# Side-chain changes in a minibinder against a type III secretion chaperone

Target, a type III secretion system chaperone from Hydrogenophaga: MHPSELERCLQQAAELSGIHALLRHPEHDDMWSVVLDGSAVLYAESEPARGRLSLWAELGLLADPQQRDAVHGLMARYAASVERSRIVLGDAGVYELHSHWPLRPGRPADLAALFDHIAPVVHSWREILARPPVERPPPATLDACLAELAVRYCV

Starting binder, 66 residues: MSRKEIREKLYKLPEIIIFLKKHGVTPLNSDKARITEKNGVTYAEIEKDSYDEVVEELEELKEELE

In silico complex, binder last:
């Protein structure tokens, strides 16, 4: 896919979805910021040699270290249930959501659906990670979050 | 490009754009920056040599609205 064609797809997808802004990188014409609902930012990078648009968002730091094993378990279950998305631990302990969109067939409607899918997922993971330390986290809250993510993003 | 470099170059502009949209501020257009709105989406393309200057001007505008 030609770079100008990709930018048109991004613009069309943005206008078909709930995103607020599409910002071109000042030095690289193969990179953009996508401003999602809830003040989240999705970064986009074209990888034509791999036939895809790479997408990633910062989710934040884990606020309660005592929840690390439970949160990592939830992330592993999410990755197993969602085909094109995964969560990694990046630099300085910042968790990142990674996804991708195939340049072939390169349909703007599919990219728009992906933007609409990613936005609430980013918000939910930011909420999970930002939960403050508690003496005893309620099991029902964790289970409810897992069930909501599985239903909402596997359908 | 590394993710650190991407974050450093794009970090402030999204936050400023969100704030300006929330306050209904008219998009800025000039020879150095093309900021437009279509169908509820803000588009921004800023000359790389003017990026820091444009971001500073938008930050000053944001501060005036706070």
């Amino acid at each position: 896919m030609h770079p100008s064609e990709l930018e048109r797809c991004l613009q069309q997808a943005a206008e078909l979805s709930g995103i607020h802004a599409l910002l071109r990188h000042p030095e690289h014409d193969d990179m953009w910021s996508v401003v999602l609902d809830g003040s989240a930012v999705l970064y986009a990078e074209s990888e034509p040699a791999r036939g895809r648009l790479s997408l990633w968002a910062e989710l934040g730091l884990l606020a309660d270290p005592q929840q690390r094993d439970a949160v990592h378990g939830l992330m592993a279950r999410y990755a197993a249930s969602v085909e094109r998305s995964r969560i990694v631990l990046g630099d300085a302990g910042v968790y990142e959501l990674h996804s991708h969109w195939p340049l072939r067939p390169g349909r703007p409607a599919d990219l728009a659906a992906l933007f609409d899918h990613i936005a609430p997922v980013v918000h939910s993971w930011r909420e999970i990670l930002a939960r403050p330390p508690v003496e005893r986290p309620p099991p029902a809250t964790l289970d409810a979050c897992l069930a909501e993510l599985a239903v909402r993003y596997c359908v | 490009m590394s993710r650190k470099e991407i974050r450093e170059k794009l970090y402030k502009l999204p936050e400023i754009i969100i704030f300006l949209k929330k306050h209904g501020v008219t998009p800025l257009n000039s020879d150095k920056a093309r900021i437009t709105e279509k169908n509820g989406v803000t588009y921004a393309e800023i000359e790389k040599d003017s990026y820091d200057e444009v971001v500073e001007e938008l930050e000053e505008l944001k501060e005036e609205l706070e």

The site centred on the target's strands. The binder's first helix lay across target Leu23, Met31, Val35 and Tyr43, while its second strand paired with the backbone of target His20 to Arg24, beside the helix carrying target Glu15.

All structures and binding effects here were inferred by computation, not observed. Each step altered the template, meaning the best design so far. Residues belong to the binder unless assigned to the target.

## Proline 14 to serine, proline 27 to histidine, threonine 42 to histidine, alanine 44 to leucine

Predicted binding improved greatly, and this variant became the template. Ser14 formed a hydrogen bond to target Ser33 that proline could not offer, and removing proline may also have steadied the helix. His42 kept the strand pairing, Leu44 made only light contact, and loop residue 27 stayed off the interface. No change could be credited alone.

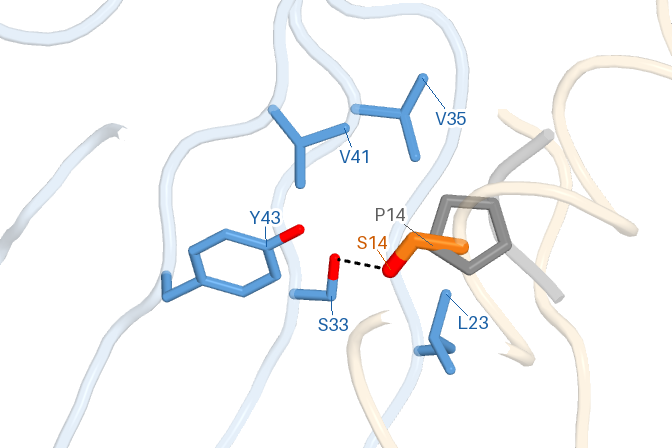
Proline 14 (gray) to serine (orange), with target Leu23, Ser33 and Val41 (blue). Only one of the repeated predictions is pictured each time, with dashes for its possible hydrogen bonds; a bond that most other predictions lack is treated as absent in the text.

## Isoleucine 18 to histidine, valine 41 to threonine

These changes did not appreciably alter predicted binding, so the template stood. His18 gave up contact with target Val35 for a hydrogen bond to the target Gly38 backbone. Thr41 bonded to the target Ile19 backbone but left target Ala14 and Glu15. The polar gains may have offset the lost packing.

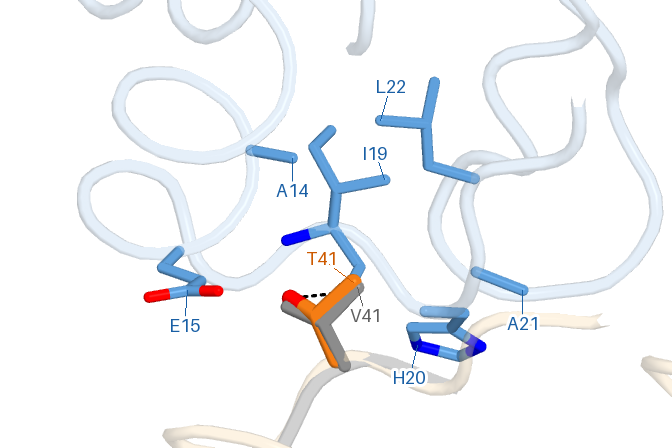
Valine 41 to threonine, with target Ala14, Glu15, Ile19 and Ala21.

## Tyrosine 11 to alanine, isoleucine 46 to valine

After these changes, computed affinity was higher, and both were carried forward. In the helix, Tyr11 had rested against target Tyr43 and hydrogen-bonded to target Trp56, whereas alanine only grazed the former. Val46 retained contact with target Pro26, and Arg7 switched its salt bridge from target Glu45 to target Glu96. The contacts did not clearly explain the gain.

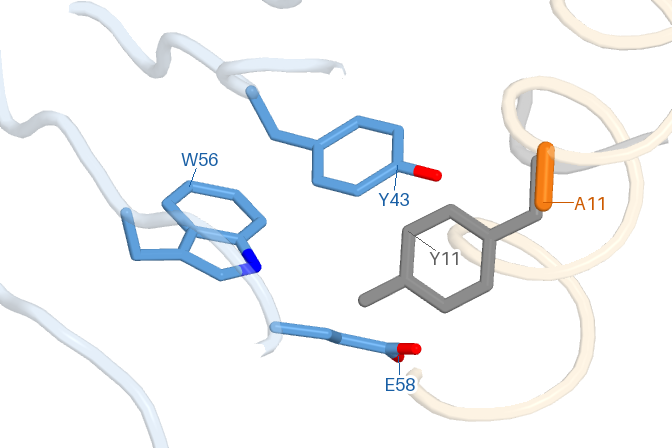
Tyrosine 11 to alanine, with target Tyr43, Trp56 and Glu58.

## Leucine 13 to alanine, lysine 38 to glutamate, asparagine 39 to aspartate, histidine 42 to asparagine

In this variant, the modelled interaction was greatly weakened, and the binder could not be placed reliably. Lys38 and Asn39 had both met target Glu15, so two acidic replacements plausibly repelled it. Alanine also removed most of the side chain covering target Leu23 and Pro26.

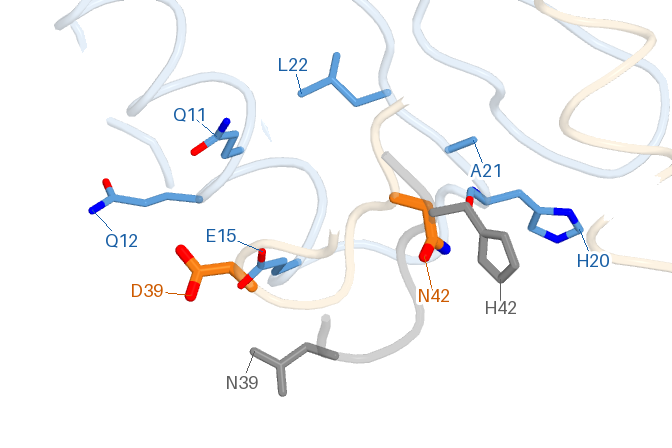
Histidine 42 to asparagine and asparagine 39 to aspartate, overlaid on the template's pose, with target Glu15, His20 and Leu22.

## Leucine 10 to valine, alanine 11 to lysine

The pair left a much weaker predicted binder. Leu10 had nestled among target His25, Met31, Trp32, Ser33 and Tyr43; the shorter valine reached only the histidine and tyrosine. A new salt bridge from Lys11 to target Glu58 apparently could not make up for the looser fit.

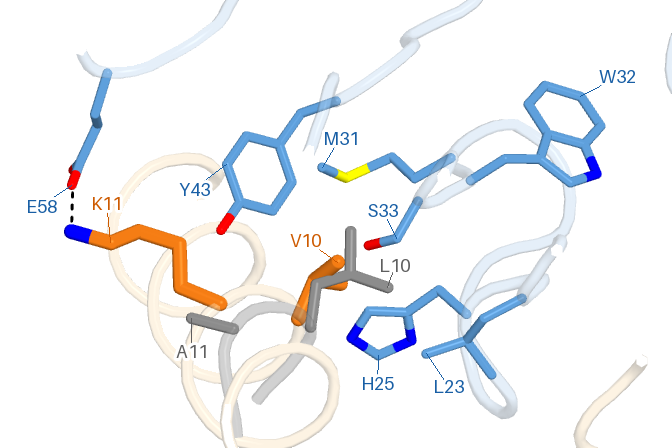
Leucine 10 to valine and alanine 11 to lysine, with target His25, Tyr43 and Glu58.

## Isoleucine 18 to arginine, lysine 48 to valine

Predicted binding worsened. Arg18 kept the contacts with target Val35 and Gly38 and added hydrogen bonds to the nearby target backbone, while loop position 48 stayed marginal. The contacts left the decline unexplained, although a charge beside a nonpolar valine may have been costly.

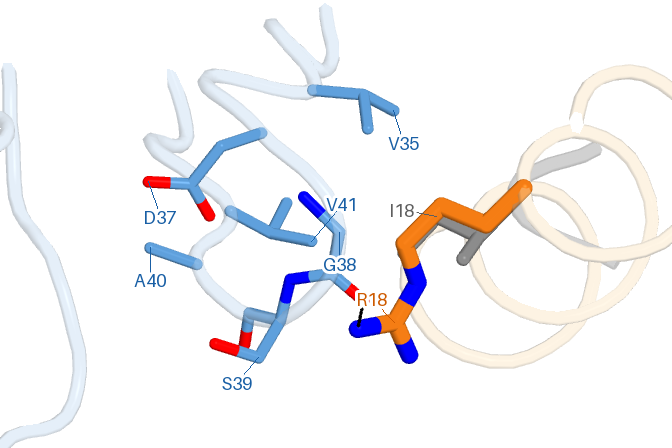
Isoleucine 18 to arginine, with target Val35, Gly38 and Ser39.

## Arginine 7 to leucine, histidine 27 to phenylalanine, histidine 42 to leucine, leucine 44 to isoleucine

These changes made little difference to computed binding and were not kept. Leu7 traded a salt bridge with target Glu96 for nonpolar contact with target Met31. Ile44 lacked the backbone bond that Leu44 now made to target Leu22, and Phe27 remained unengaged. Leu42 preserved the strand pairing, as expected for bonds made by the backbone.

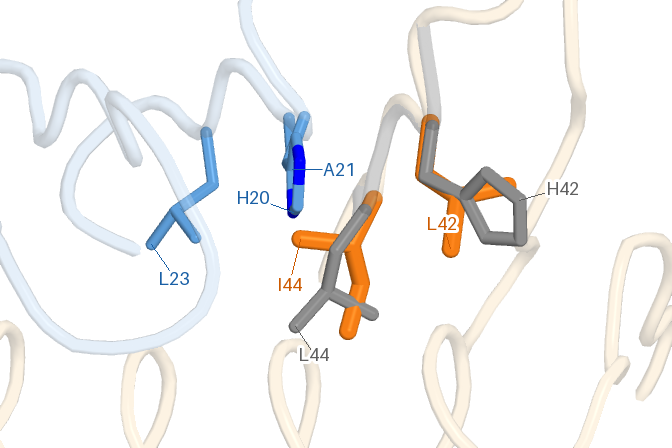
Histidine 42 to leucine and leucine 44 to isoleucine, with target His20, Ala21 and Leu23.

## Lysine 38 to tyrosine, glycine 40 to tyrosine, histidine 42 to phenylalanine, lysine 48 to valine

Expected affinity was far lower after these changes. The altered residues largely kept their contacts, but Asn39 lost its hydrogen bond to target Glu15. Replacing a flexible loop glycine, or removing the positive charge near that glutamate, may have contributed.

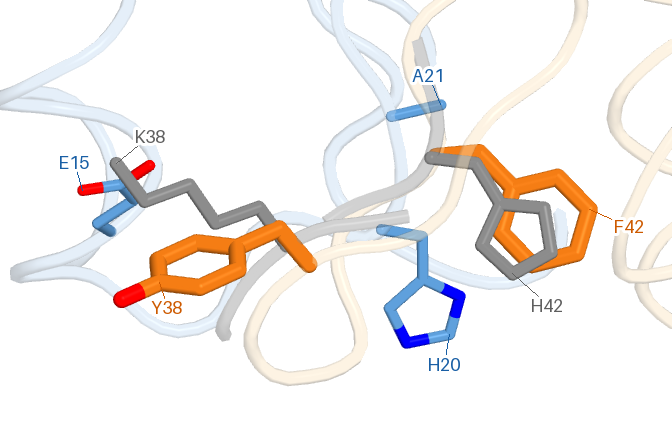
Histidine 42 to phenylalanine and lysine 38 to tyrosine, with target Glu15, His20 and Ala21.

## Asparagine 39 to glutamine, tyrosine 43 to serine

The predicted interaction was weakened in this variant. Both original residues had hydrogen-bonded to target Glu15, and the tyrosine had also covered target Gln11 and Leu22. Their replacements only brushed the surface, a loss that probably outweighed a new salt bridge from Lys38 to the glutamate.

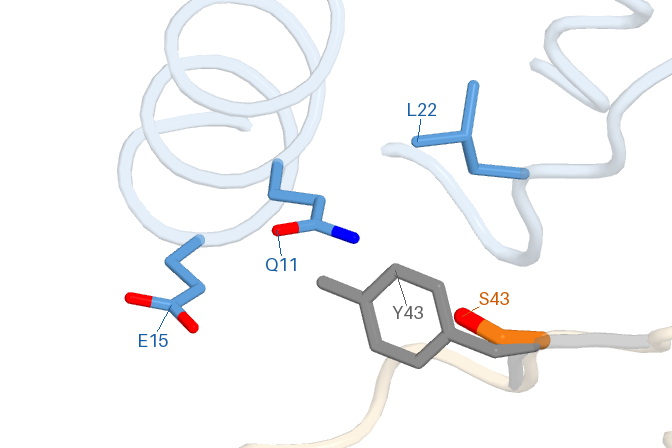
Tyrosine 43 to serine, with target Gln11, Glu15 and Leu22.

## Leucine 13 to glutamine, lysine 48 to isoleucine

These changes left the design a far weaker binder in the model. Gln13 still met target Leu23 and bonded to the target Arg24 backbone, but lost target Pro26; Ile48 made no lasting contact. A polar amide probably suited this nonpolar patch less well than leucine.

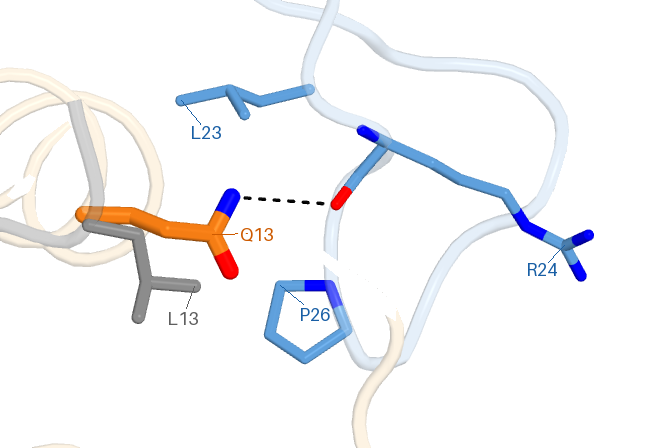
Leucine 13 to glutamine, with target Leu23, Arg24 and Pro26.

## Asparagine 39 to tyrosine, tyrosine 43 to proline

Computed binding worsened sharply, and no dependable complex emerged. Both side chains that had hydrogen-bonded to target Glu15 were replaced. Proline, which constrains the backbone and lacks an amide hydrogen, may also have distorted the pairing strand.

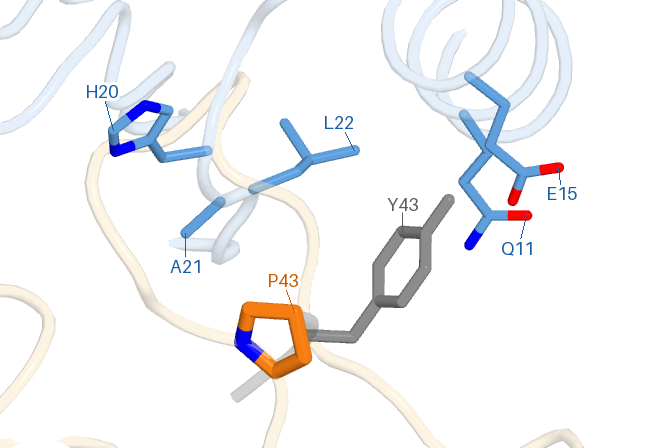
Tyrosine 43 to proline, overlaid on the template's pose, with target Gln11, Glu15 and Leu22.

## Leucine 10 to tyrosine, leucine 13 to asparagine

In this binder, the changes greatly reduced predicted binding. Tyr10 hydrogen-bonded to the backbone of target Leu23 and Arg24 but left target Met31, Trp32 and Tyr43, while Asn13 disengaged. The new bonds seemed a poor substitute for the leucines' nonpolar packing.

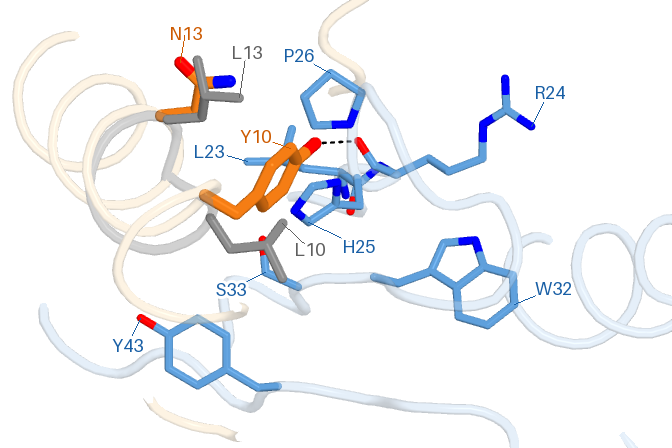
Leucine 10 to tyrosine and leucine 13 to asparagine, with target Leu23, Arg24 and Pro26.

## Lysine 9 to arginine, leucine 10 to phenylalanine

Modelled affinity was lower after this step. Arg9 kept the salt bridge to target Glu27 but lost contact with target His25. Phe10 added target Leu23 and Arg24 to leucine's partners, yet Leu13 parted from target Leu23, suggesting that the ring crowded its helical neighbour.

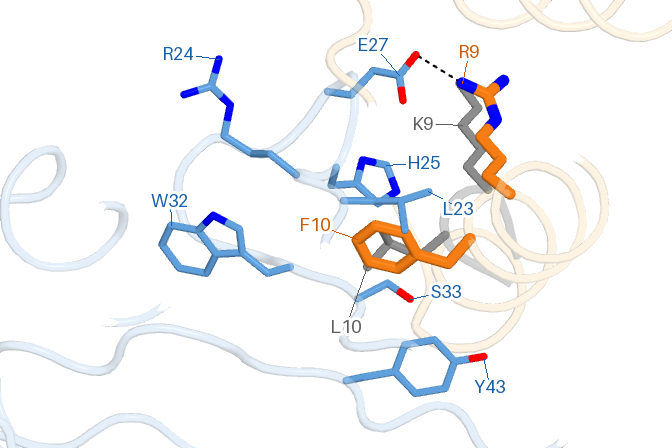
Leucine 10 to phenylalanine and lysine 9 to arginine, with target Leu23, His25 and Glu27.

## Leucine 13 to phenylalanine, asparagine 39 to tyrosine

In this variant, the computed interaction was severely weakened. Phe13 held target Pro26 but lost target Leu23, and Tyr39 touched target Glu15 without asparagine's hydrogen bond. Either ring may have been too bulky for its position.

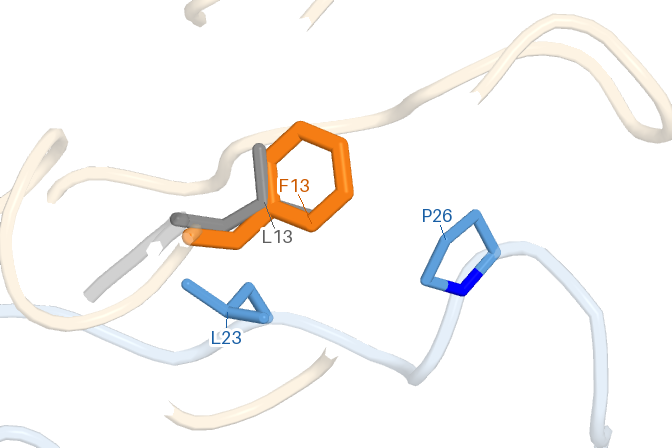
Leucine 13 to phenylalanine, with target Leu23 and Pro26.

## Lysine 9 to histidine, lysine 21 to arginine

The two changes gave a stronger predicted binder, which became the template. His9 exchanged the salt bridge with target Glu27 for a hydrogen bond to target His25. Arg21 added a hydrogen bond to target His20, which lysine had only touched. Together they may have secured the helix on either side of its nonpolar centre.

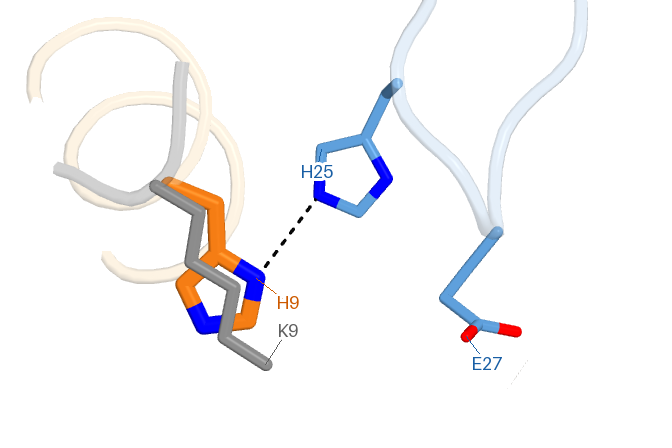
Lysine 9 to histidine, with target His25 and Glu27.

## Leucine 10 to phenylalanine, serine 14 to alanine

These changes reduced expected binding. Ala14 lacked the hydroxyl that had bonded to target Ser33. Phe10 again spread further while Leu13 lost target Leu23, and His9 also lost target His25, consistent with crowding.

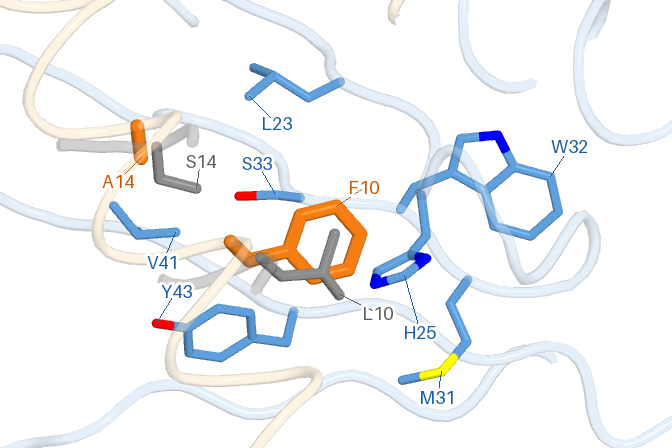
Leucine 10 to phenylalanine and serine 14 to alanine, with target Leu23, His25 and Ser33.

## Leucine 10 to threonine, isoleucine 17 to tyrosine, isoleucine 18 to lysine, histidine 42 to methionine

After these changes, predicted affinity was much lower. Thr10 hydrogen-bonded to target Ser33 but lost target His25, Met31 and Trp32, and Lys18 withdrew from target Val35 and Gly38. Tyr17 gained a bond to target His20, and Met42 kept the strand pairing. The helix face had probably become too polar.

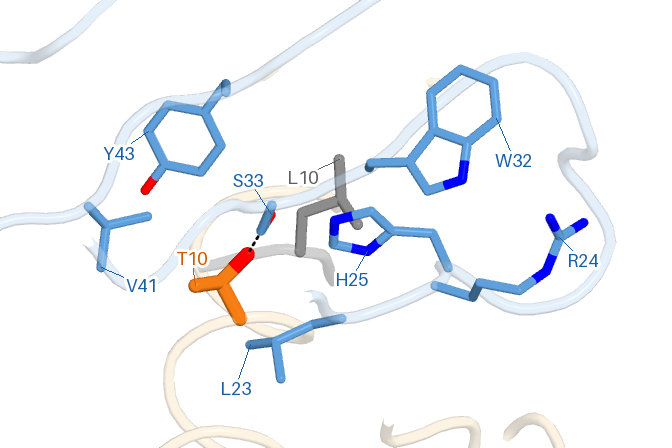
Leucine 10 to threonine, with target His25, Trp32 and Ser33.

## What the predictions favored

The best design came from the step changing lysine 9 to histidine and lysine 21 to arginine. It also inherited Ala11, Ser14, His27, His42, Leu44 and Val46, and was predicted to bind far better than the start.

Final sequence: MSRKEIREHLAKLSEIIIFLRKHGVTHLNSDKARITEKNGVHYLEVEKDSYDEVVEELEELKEELE

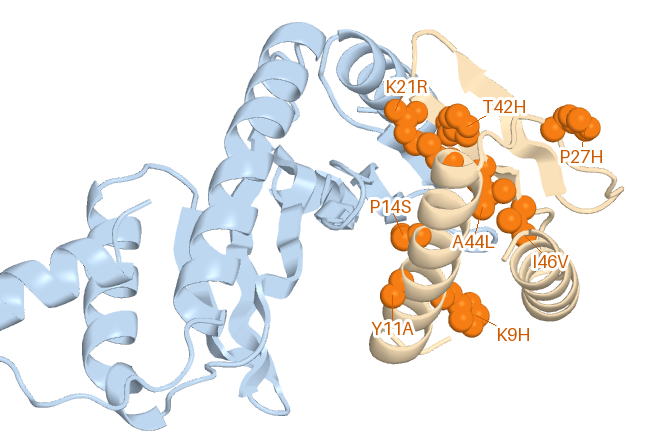
The final complex, with the target pale blue, the binder pale orange and the side chains that differ from the start as orange spheres.

The predictions favored a helix with medium-sized aliphatic side chains: Leu10 among target His25, Met31 and Tyr43, and Leu13 over target Leu23 and Pro26, supported by Ile17 and Ile18. Around these, they favored hydrogen-bonding residues, with His9, Ser14 and Arg21 meeting target His25, Ser33 and His20 respectively. They also favored an intact strand paired with target His20 and Leu22, with Asn39 and Tyr43 donating hydrogen bonds to target Glu15. That pairing survived several different side chains at position 42.

Designs fared worse with smaller, polar or aromatic residues at 10 or 13, positive charge at 18, acidic or added aromatic residues at 38 to 40, or serine or proline at 43. Because changes always came in groups, these preferences remained inferences. Extra hydrogen bonds repeatedly failed to rescue predicted binding once the two leucines' packing was disturbed.